# Editing a minibinder against a Pseudomonas methyltransferase-related protein

The target is a methylated-DNA-protein-cysteine methyltransferase related protein from Pseudomonas panipatensis.

Target sequence: MCQRPSPSAPSAPDRQSQQMRREAIYLALSQVPQGFVVSYGELAALAGLGRAARLVGRILGQLPEDSRLPWHRVIAAGGRISLPLGSPSGDEQRARLRAEGVRIHNDRVDIRRHGWLSNQLS

The 92-residue starting minibinder: MSLSDAEKRRLKRKTKEIMERYAKSKGAQVDYYLGKNMFLFNVETKNGVLMVYYAEEIPPPYTPDGKKPKSVEVRSEKDIDEFLEKLERIAR

Folding the sequences together gives this model.
Amino acid sequence: MCQRPSPSAPSAPDRQSQQMRREAIYLALSQVPQGFVVSYGELAALAGLGRAARLVGRILGQLPEDSRLPWHRVIAAGGRISLPLGSPSGDEQRARLRAEGVRIHNDRVDIRRHGWLSNQLS
Amino acid sequence: MSLSDAEKRRLKRKTKEIMERYAKSKGAQVDYYLGKNMFLFNVETKNGVLMVYYAEEIPPPYTPDGKKPKSVEVRSEKDIDEFLEKLERIAR
């Protein structure tokens, strides 16, 4: 009785491409200045990945322990904070944003004031 | 051109030590990522942001207005010295 072969793991170039995408996100994330926010979709665009908001969310959920990146500056569209109020990470995000002077009203960031890519100086 | 794995590890370790010392002595916020083929440290000062980094196959640092951020790419210890010089100037 012959066994059917299992699908093999991705090749080395595919793993390098996935790592390159993660690192492009990390580099773009590091650029978001204190007091400002970007959406998941905006971060994907900054990283050169096009429309990839879900990929960004997954990657940010997998940040390495030996990093300190401003993940708290990434929010959902419209200024919504996707991490639940009352959860450890959600409370940390809100506390860090407030410490940076970011206004949060009715659990939404004021994106007219704090949106990095949409905030144009008058 | 990629650095050897040993050179990358050495430069990453030295840059990390310098940035940890800086963060402690100045009370400064330093963001960082420490990967095998990329590392970065991003320092926000009152006079701007300075990045020190090494990256393979990753585009140069980007800003939304198209201006190149102040940064130093590390490929030797001489580049770390250049970074320290710039950091002292903008952190004043």

The site on the target includes a helical stretch from Q19 to Q31, a loop around R68, nearby R73, and another loop around W116. The binder meets it with three strands and a loop.

Nothing here is measured in a lab: structures are predicted, and each effect is called from a computed assessment of the interface. Each variant is built on the running best and compared with it.

## I58R

What does arginine do in place of this binder loop isoleucine?

Prediction: The modelled interface deteriorates sharply. I58 rests against M20, E23 and A24 of the target helix, while R58 finds no lasting contact. Even with acidic E23 nearby, the spot seems to suit a compact nonpolar group better than a long, charged one.

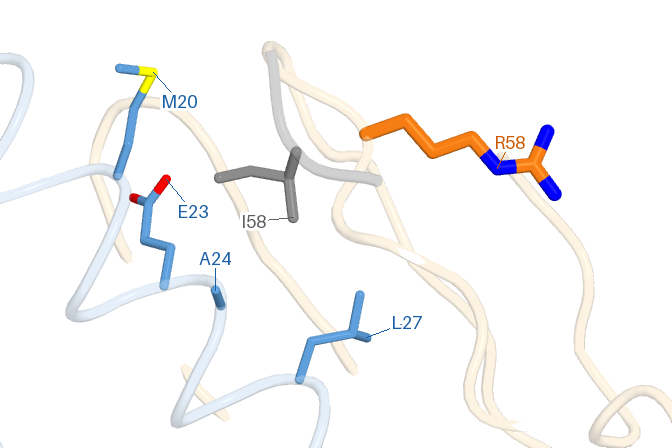
I58R beside target M20, E23, A24 and L27, with the old side chain gray, the new one orange and target residues blue. Each close-up shows one of several predicted models, with close polar atoms joined by dashes; the text follows the consensus of the predictions, so the two can differ.

## D31W

What if an aspartate in the binder's first strand becomes tryptophan?

Prediction: The modelled interface improves. D31 only grazes the target, whereas W31 lies against target S30, P70 and R73 and hydrogen-bonds to the S30 backbone. The broad ring probably covers surface that aspartate cannot reach. This variant becomes the running best.

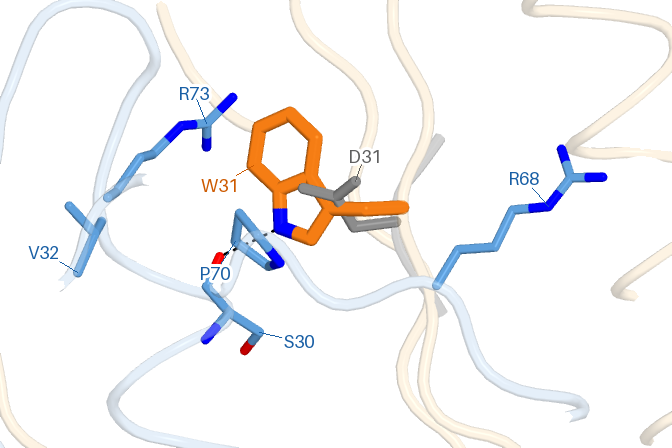
D31W with target S30, R68, P70 and R73.

## Q29L, Y32F and Y33V

How does the binder take three less polar side chains around its first strand?

Prediction: The modelled interface deteriorates severely, leaving no reliable pose. The edits remove the groups that hydrogen-bond binder Q29 to target Q34 and R73, and binder Y33 to target Q19 and E23. Those losses may matter, but no single edit can be blamed.

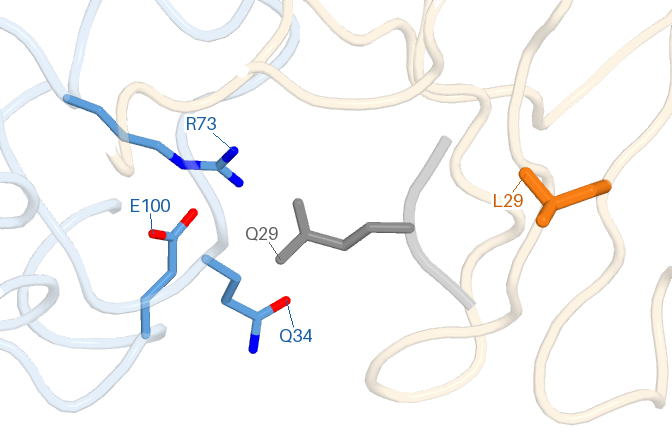
Q29L overlaid on the earlier pose, near target Q34, R73 and E100.

## I58V

What happens when binder position 58 is one carbon smaller?

Prediction: The modelled interface holds about level. In the running best, I58 only brushes target L27; V58 sits against target E23 and A24. Valine keeps the branched, nonpolar character, which may explain the tolerance. I58 stays.

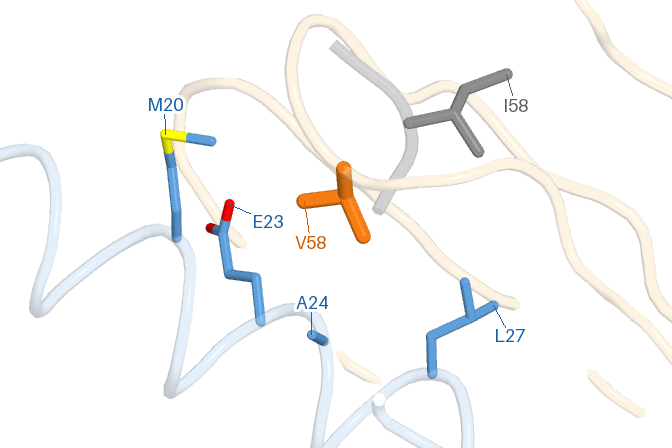
I58V with target M20, E23, A24 and L27.

## W31E

How does glutamate compare with the binder's new tryptophan?

Prediction: The modelled interface deteriorates. E31 still touches target P70 and forms a salt bridge with target R73, but loses the contacts with target S30. Binder Q29 and L34 also lose hydrogen bonds. A charge pair apparently does not replace the ring's coverage.

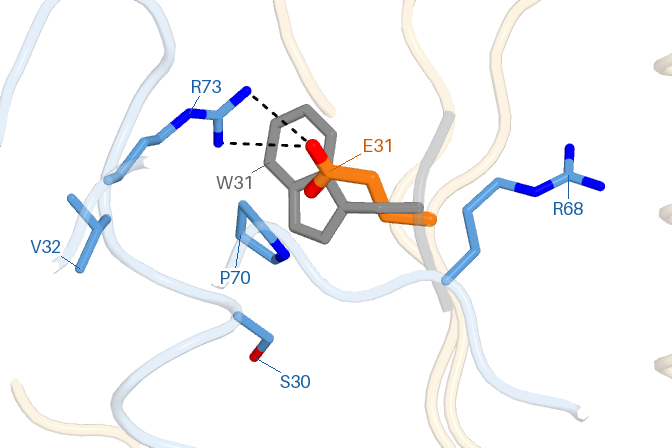
W31E with target S30, R68, P70 and R73.

## E57N and P59I

What comes of editing both neighbours of binder I58?

Prediction: The modelled interface improves, and both edits carry forward. N57 settles against target M20, which E57 only skimmed, while I59 touches target L27 less than proline did. Binder W31 gains target R68, L69 and H72, although it and binder Q29 lose hydrogen bonds. Removing a charge or freeing the backbone could help the binder reseat; the pair cannot be separated.

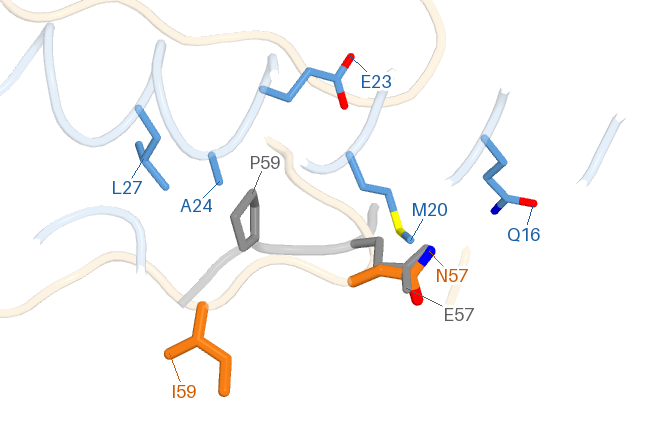
E57N and P59I with target M20, E23, A24 and L27.

## P61V and Y62R

What do valine and arginine do further along the binder loop?

Prediction: The modelled interface deteriorates greatly, and the binder cannot be placed with confidence. P61 had nestled against target L27, A28 and Q31, while Y62 hardly reached target L46. That makes losing proline the likelier cause, though it is not tested alone here.

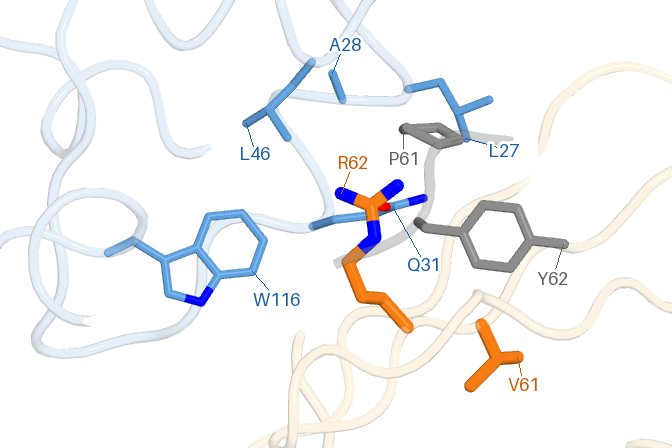
P61V and Y62R overlaid on the earlier pose, near target L27, A28, Q31 and L46.

## V49P, Y62R and K68L

What if Y62R comes with a third-strand proline and a loop leucine instead?

Prediction: The modelled interface improves, and all three join the running best. The contacts do not explain why: binder positions 49 and 68 have no stable target partner before or after, and R62 only grazes target L46, as tyrosine did. Arginine is at least acceptable in this company.

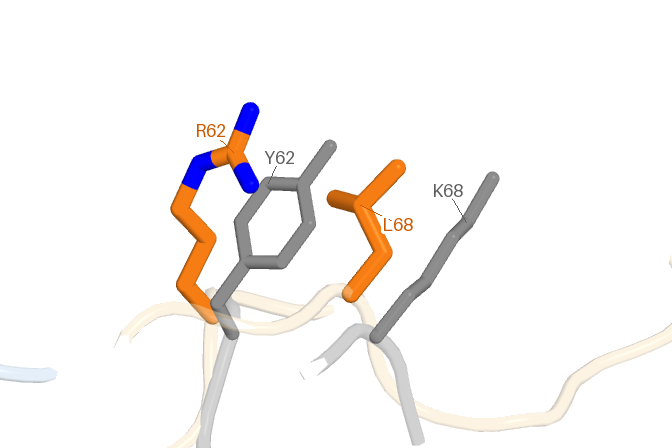
Y62R and K68L, with no target residue close enough to draw.

## I58Y

How does tyrosine fare at binder position 58?

Prediction: The modelled interface deteriorates sharply. By now I58 fits against target M20, E23, A24 and L27, and Y58 holds none of them. The backbone hydrogen bond between binder L34 and target D66 also disappears. The ring may be too bulky for this helix face.

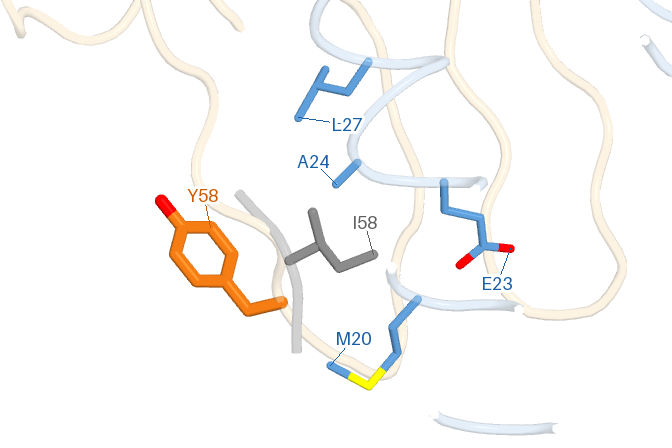
I58Y with target M20, E23, A24 and L27.

## M38A, N42R and P61A

What follows from two second-strand edits and a loop alanine?

Prediction: The modelled interface deteriorates severely, with no dependable pose. Binder M38 had covered target E23 and L27, binder N42 had hydrogen-bonded to the target S30 backbone, and binder P61 had met target L27, A28, Q31 and L46. The alanines probably strip away packing, but each edit's share is unknown.

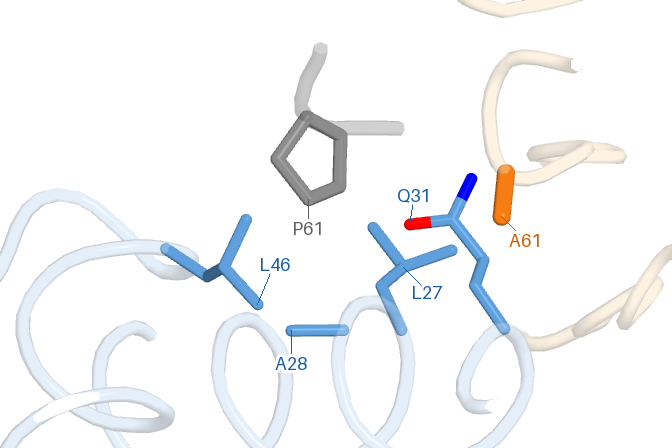
P61A overlaid on the earlier pose, near target L27, A28, Q31 and L46.

## P64V

What if the binder's loop proline at 64 becomes valine?

Prediction: The modelled interface deteriorates greatly, and the pose shifts. Binder P64 had tucked against target L46, W116, L117 and Q120; V64 keeps no regular contact. Binder I58 and P61 lose some helix contacts too, suggesting that proline's rigid ring helps position the whole loop.

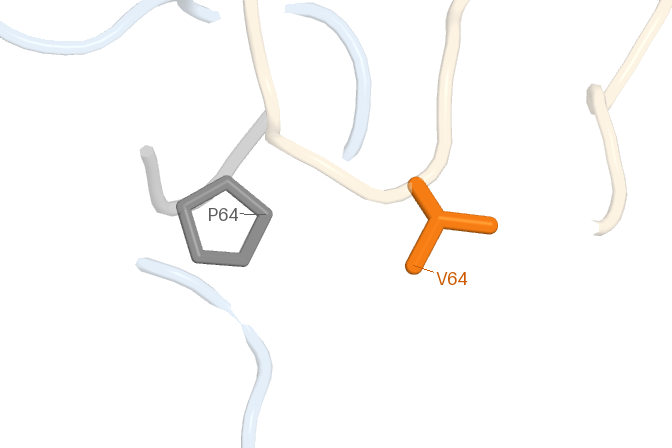
P64V with the old binder overlaid on the new pose and no target residue close enough to draw.

## L40I and I59L

Does swapping leucine and isoleucine in the binder's second strand and loop matter?

Prediction: The modelled interface deteriorates. I40 keeps target L27 and adds target Y26, while position 59 still only skims L27. Elsewhere, binder W31 trades target R73 for R96, and binder L34 loses its backbone bond to target D66. Altered branching may nudge the first strand, through either edit.

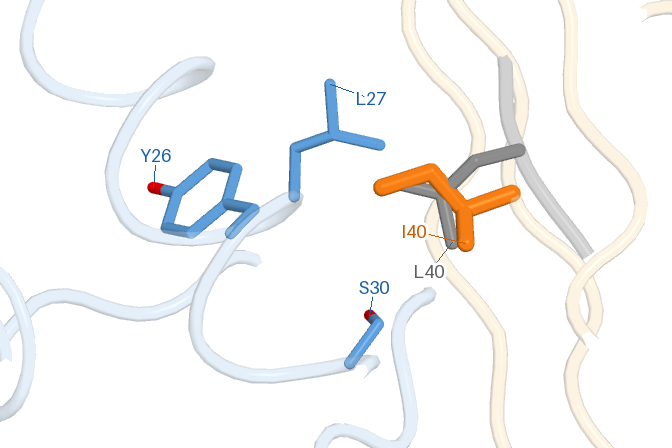
L40I with target Y26, L27 and S30.

## W31E, Y33F and N42R

What do two new charges and one less hydroxyl do on the binder's strands?

Prediction: The modelled interface deteriorates steeply. E31 barely reaches target R68, giving up tryptophan's broad coverage. F33 keeps target Y26 and P64 but cannot hydrogen-bond to target Q19 and E23. R42 bonds to the target backbone at S30 and V32, yet brings positive charge close to target R73. All three could contribute.

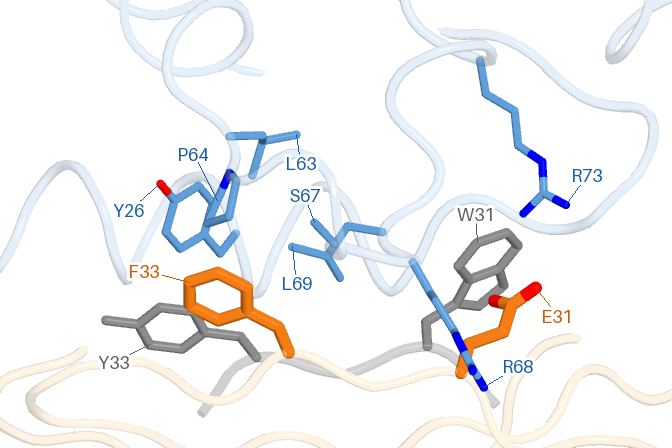
W31E and Y33F with target Y26, P64, R68, L69 and R73.

## P64L

How does leucine do at binder position 64?

Prediction: The modelled interface deteriorates sharply. L64 reaches target L46 and W116 but not L117 or Q120, and binder I58 and P61 again lose helix contacts. Taken with valine, this suggests that the position needs proline's shape as well as a nonpolar surface.

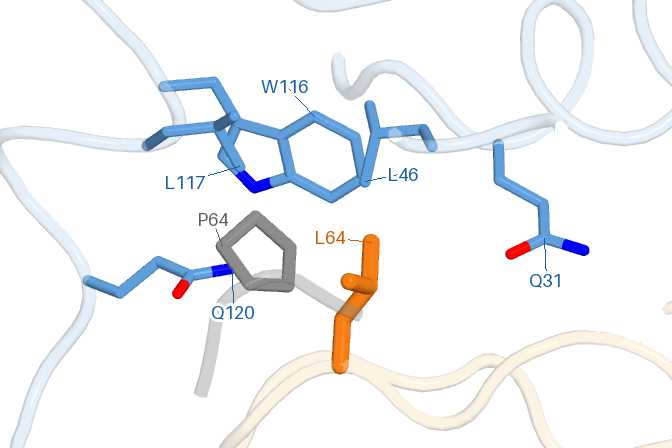
P64L with target L46, W116, L117 and Q120.

## Y32Q and P61Y

What if the binder's first strand gives up a tyrosine and its loop gains one?

Prediction: The modelled interface deteriorates severely, and no trustworthy pose emerges. Y32 had lain along target D66, S67 and R68, pairing with the R68 backbone. Glutamine offers less flat surface there, while Y61 may crowd proline's seat by target L27 and A28. Either could be responsible.

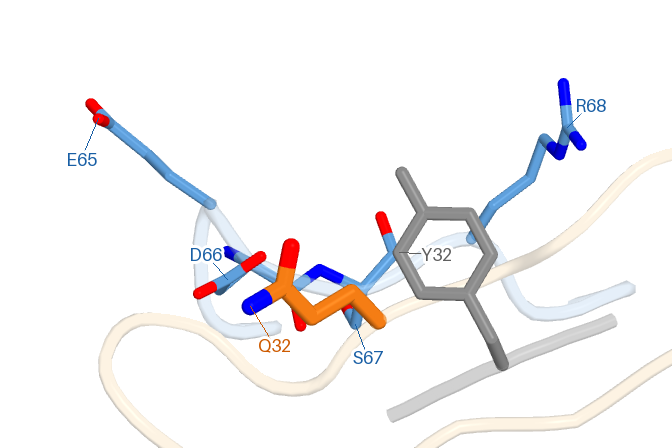
Y32Q overlaid on the earlier pose, near target D66, S67 and R68.

## Y33F and E44L

What happens when two binder strand residues become less polar?

Prediction: The modelled interface deteriorates greatly, leaving the binder's placement uncertain. F33 lacks the hydroxyl that bonded to target Q19 and E23, and L44 cannot make glutamate's salt bridge to target R73. These polar links plausibly help align the binder, though neither is tested alone.

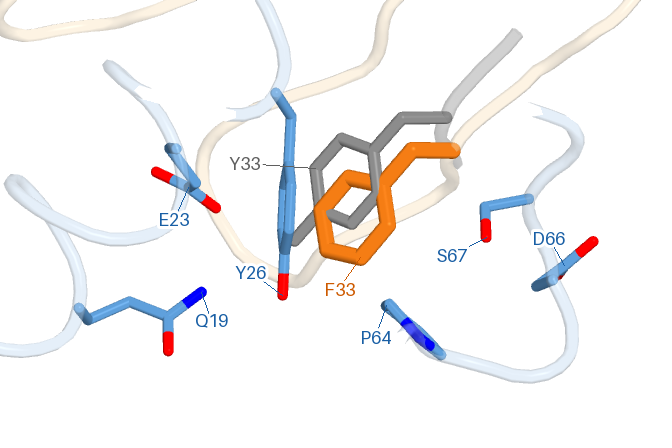
Y33F overlaid on the earlier pose, near target Q19, E23, Y26 and P64.

## P61S

What does serine do at binder position 61?

Prediction: The modelled interface deteriorates severely, with no reliable pose after this one edit. Serine is polar and more flexible, so it probably sacrifices both the loop's shape and proline's fit against target L27, A28, Q31 and L46. This agrees with the earlier variants that replaced P61.

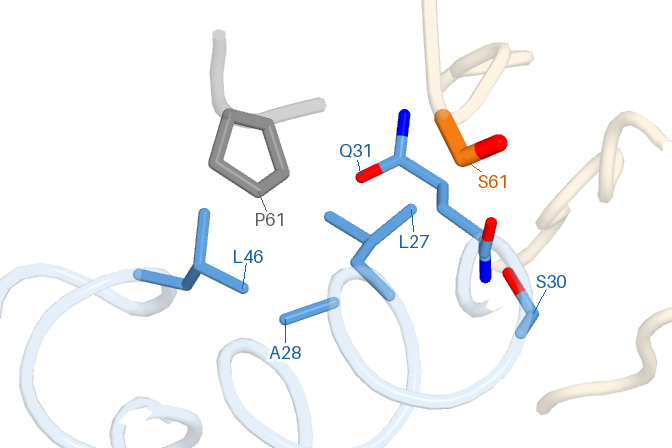
P61S overlaid on the earlier pose, near target L27, A28, Q31 and L46.

## Y32L

How does leucine compare with tyrosine at binder position 32?

Prediction: The modelled interface deteriorates steeply. L32 keeps target S67 and R68, including the backbone bond, but loses target D66. Binder L34 also loses its backbone bond to D66. The tyrosine ring may help hold the target loop alongside the strand.

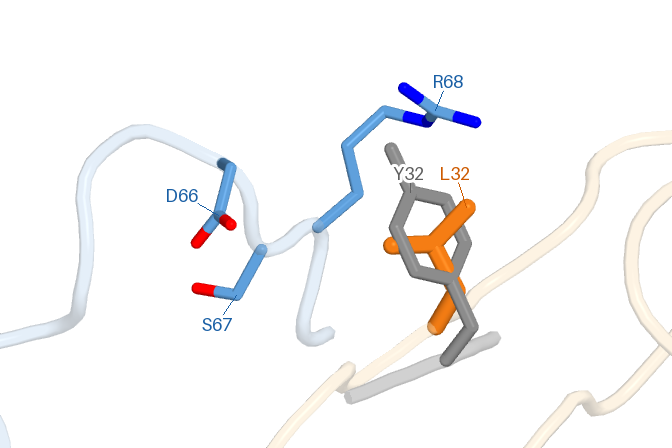
Y32L with target D66, S67 and R68.

## I58F

What about phenylalanine at binder position 58?

Prediction: The modelled interface deteriorates, though less than with tyrosine. F58 gives up isoleucine's contacts with target M20, E23, A24 and L27. Since this ring is entirely nonpolar, size and shape are the likely problem.

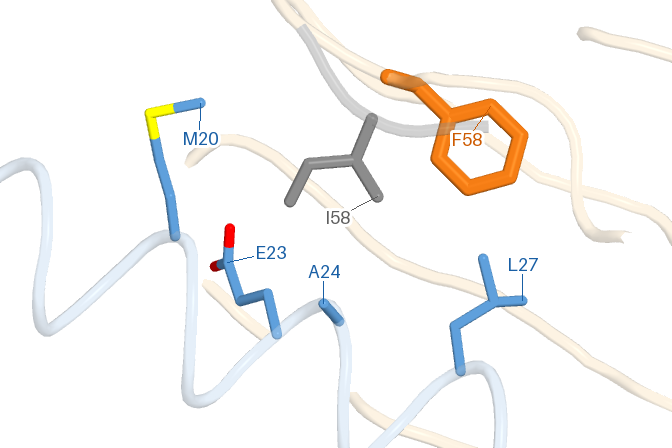
I58F with target M20, E23, A24 and L27.

## The overall best design

The best design carries D31W, V49P, E57N, P59I, Y62R and K68L. Its modelled interface is confidently predicted and improves greatly on the start.

Final sequence: MSLSDAEKRRLKRKTKEIMERYAKSKGAQVWYYLGKNMFLFNVETKNGPLMVYYAENIIPPRTPDGKLPKSVEVRSEKDIDEFLEKLERIAR

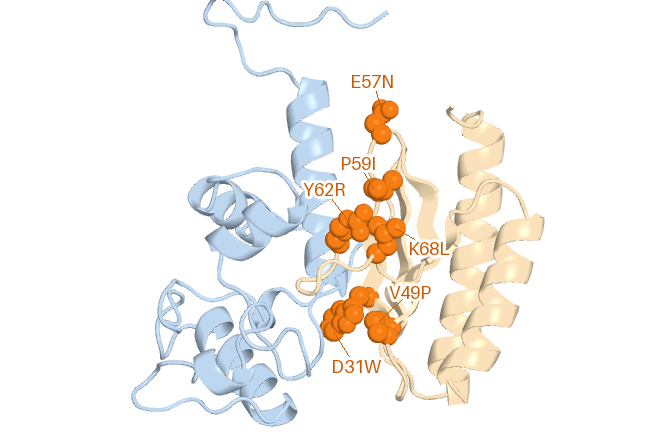
The final complex, with the target pale blue, the binder pale orange and side chains that differ from the start as orange spheres.

## What this target wants from a binder

The predictions favor a binder strand that pairs with the target backbone at D66 and R68 and carries aromatic side chains. Tryptophan at binder position 31 does better than either acidic residue over target P70 and R73, and tyrosine at 32 does much better than leucine. Binder Y33, N42 and E44 supply polar links that look worth keeping, though the evidence comes only from combined edits.

Against the target helix, the favored design places nonpolar M38, L40 and M51 around target L27. Its loop does best with a compact, branched side chain at 58, such as isoleucine, and prolines at 61 and 64, which face target A28 and W116 respectively.

The predictions argue against arginine or aromatic rings at binder position 58, against replacing either of those prolines and, more tentatively, against positive charge beside target R73.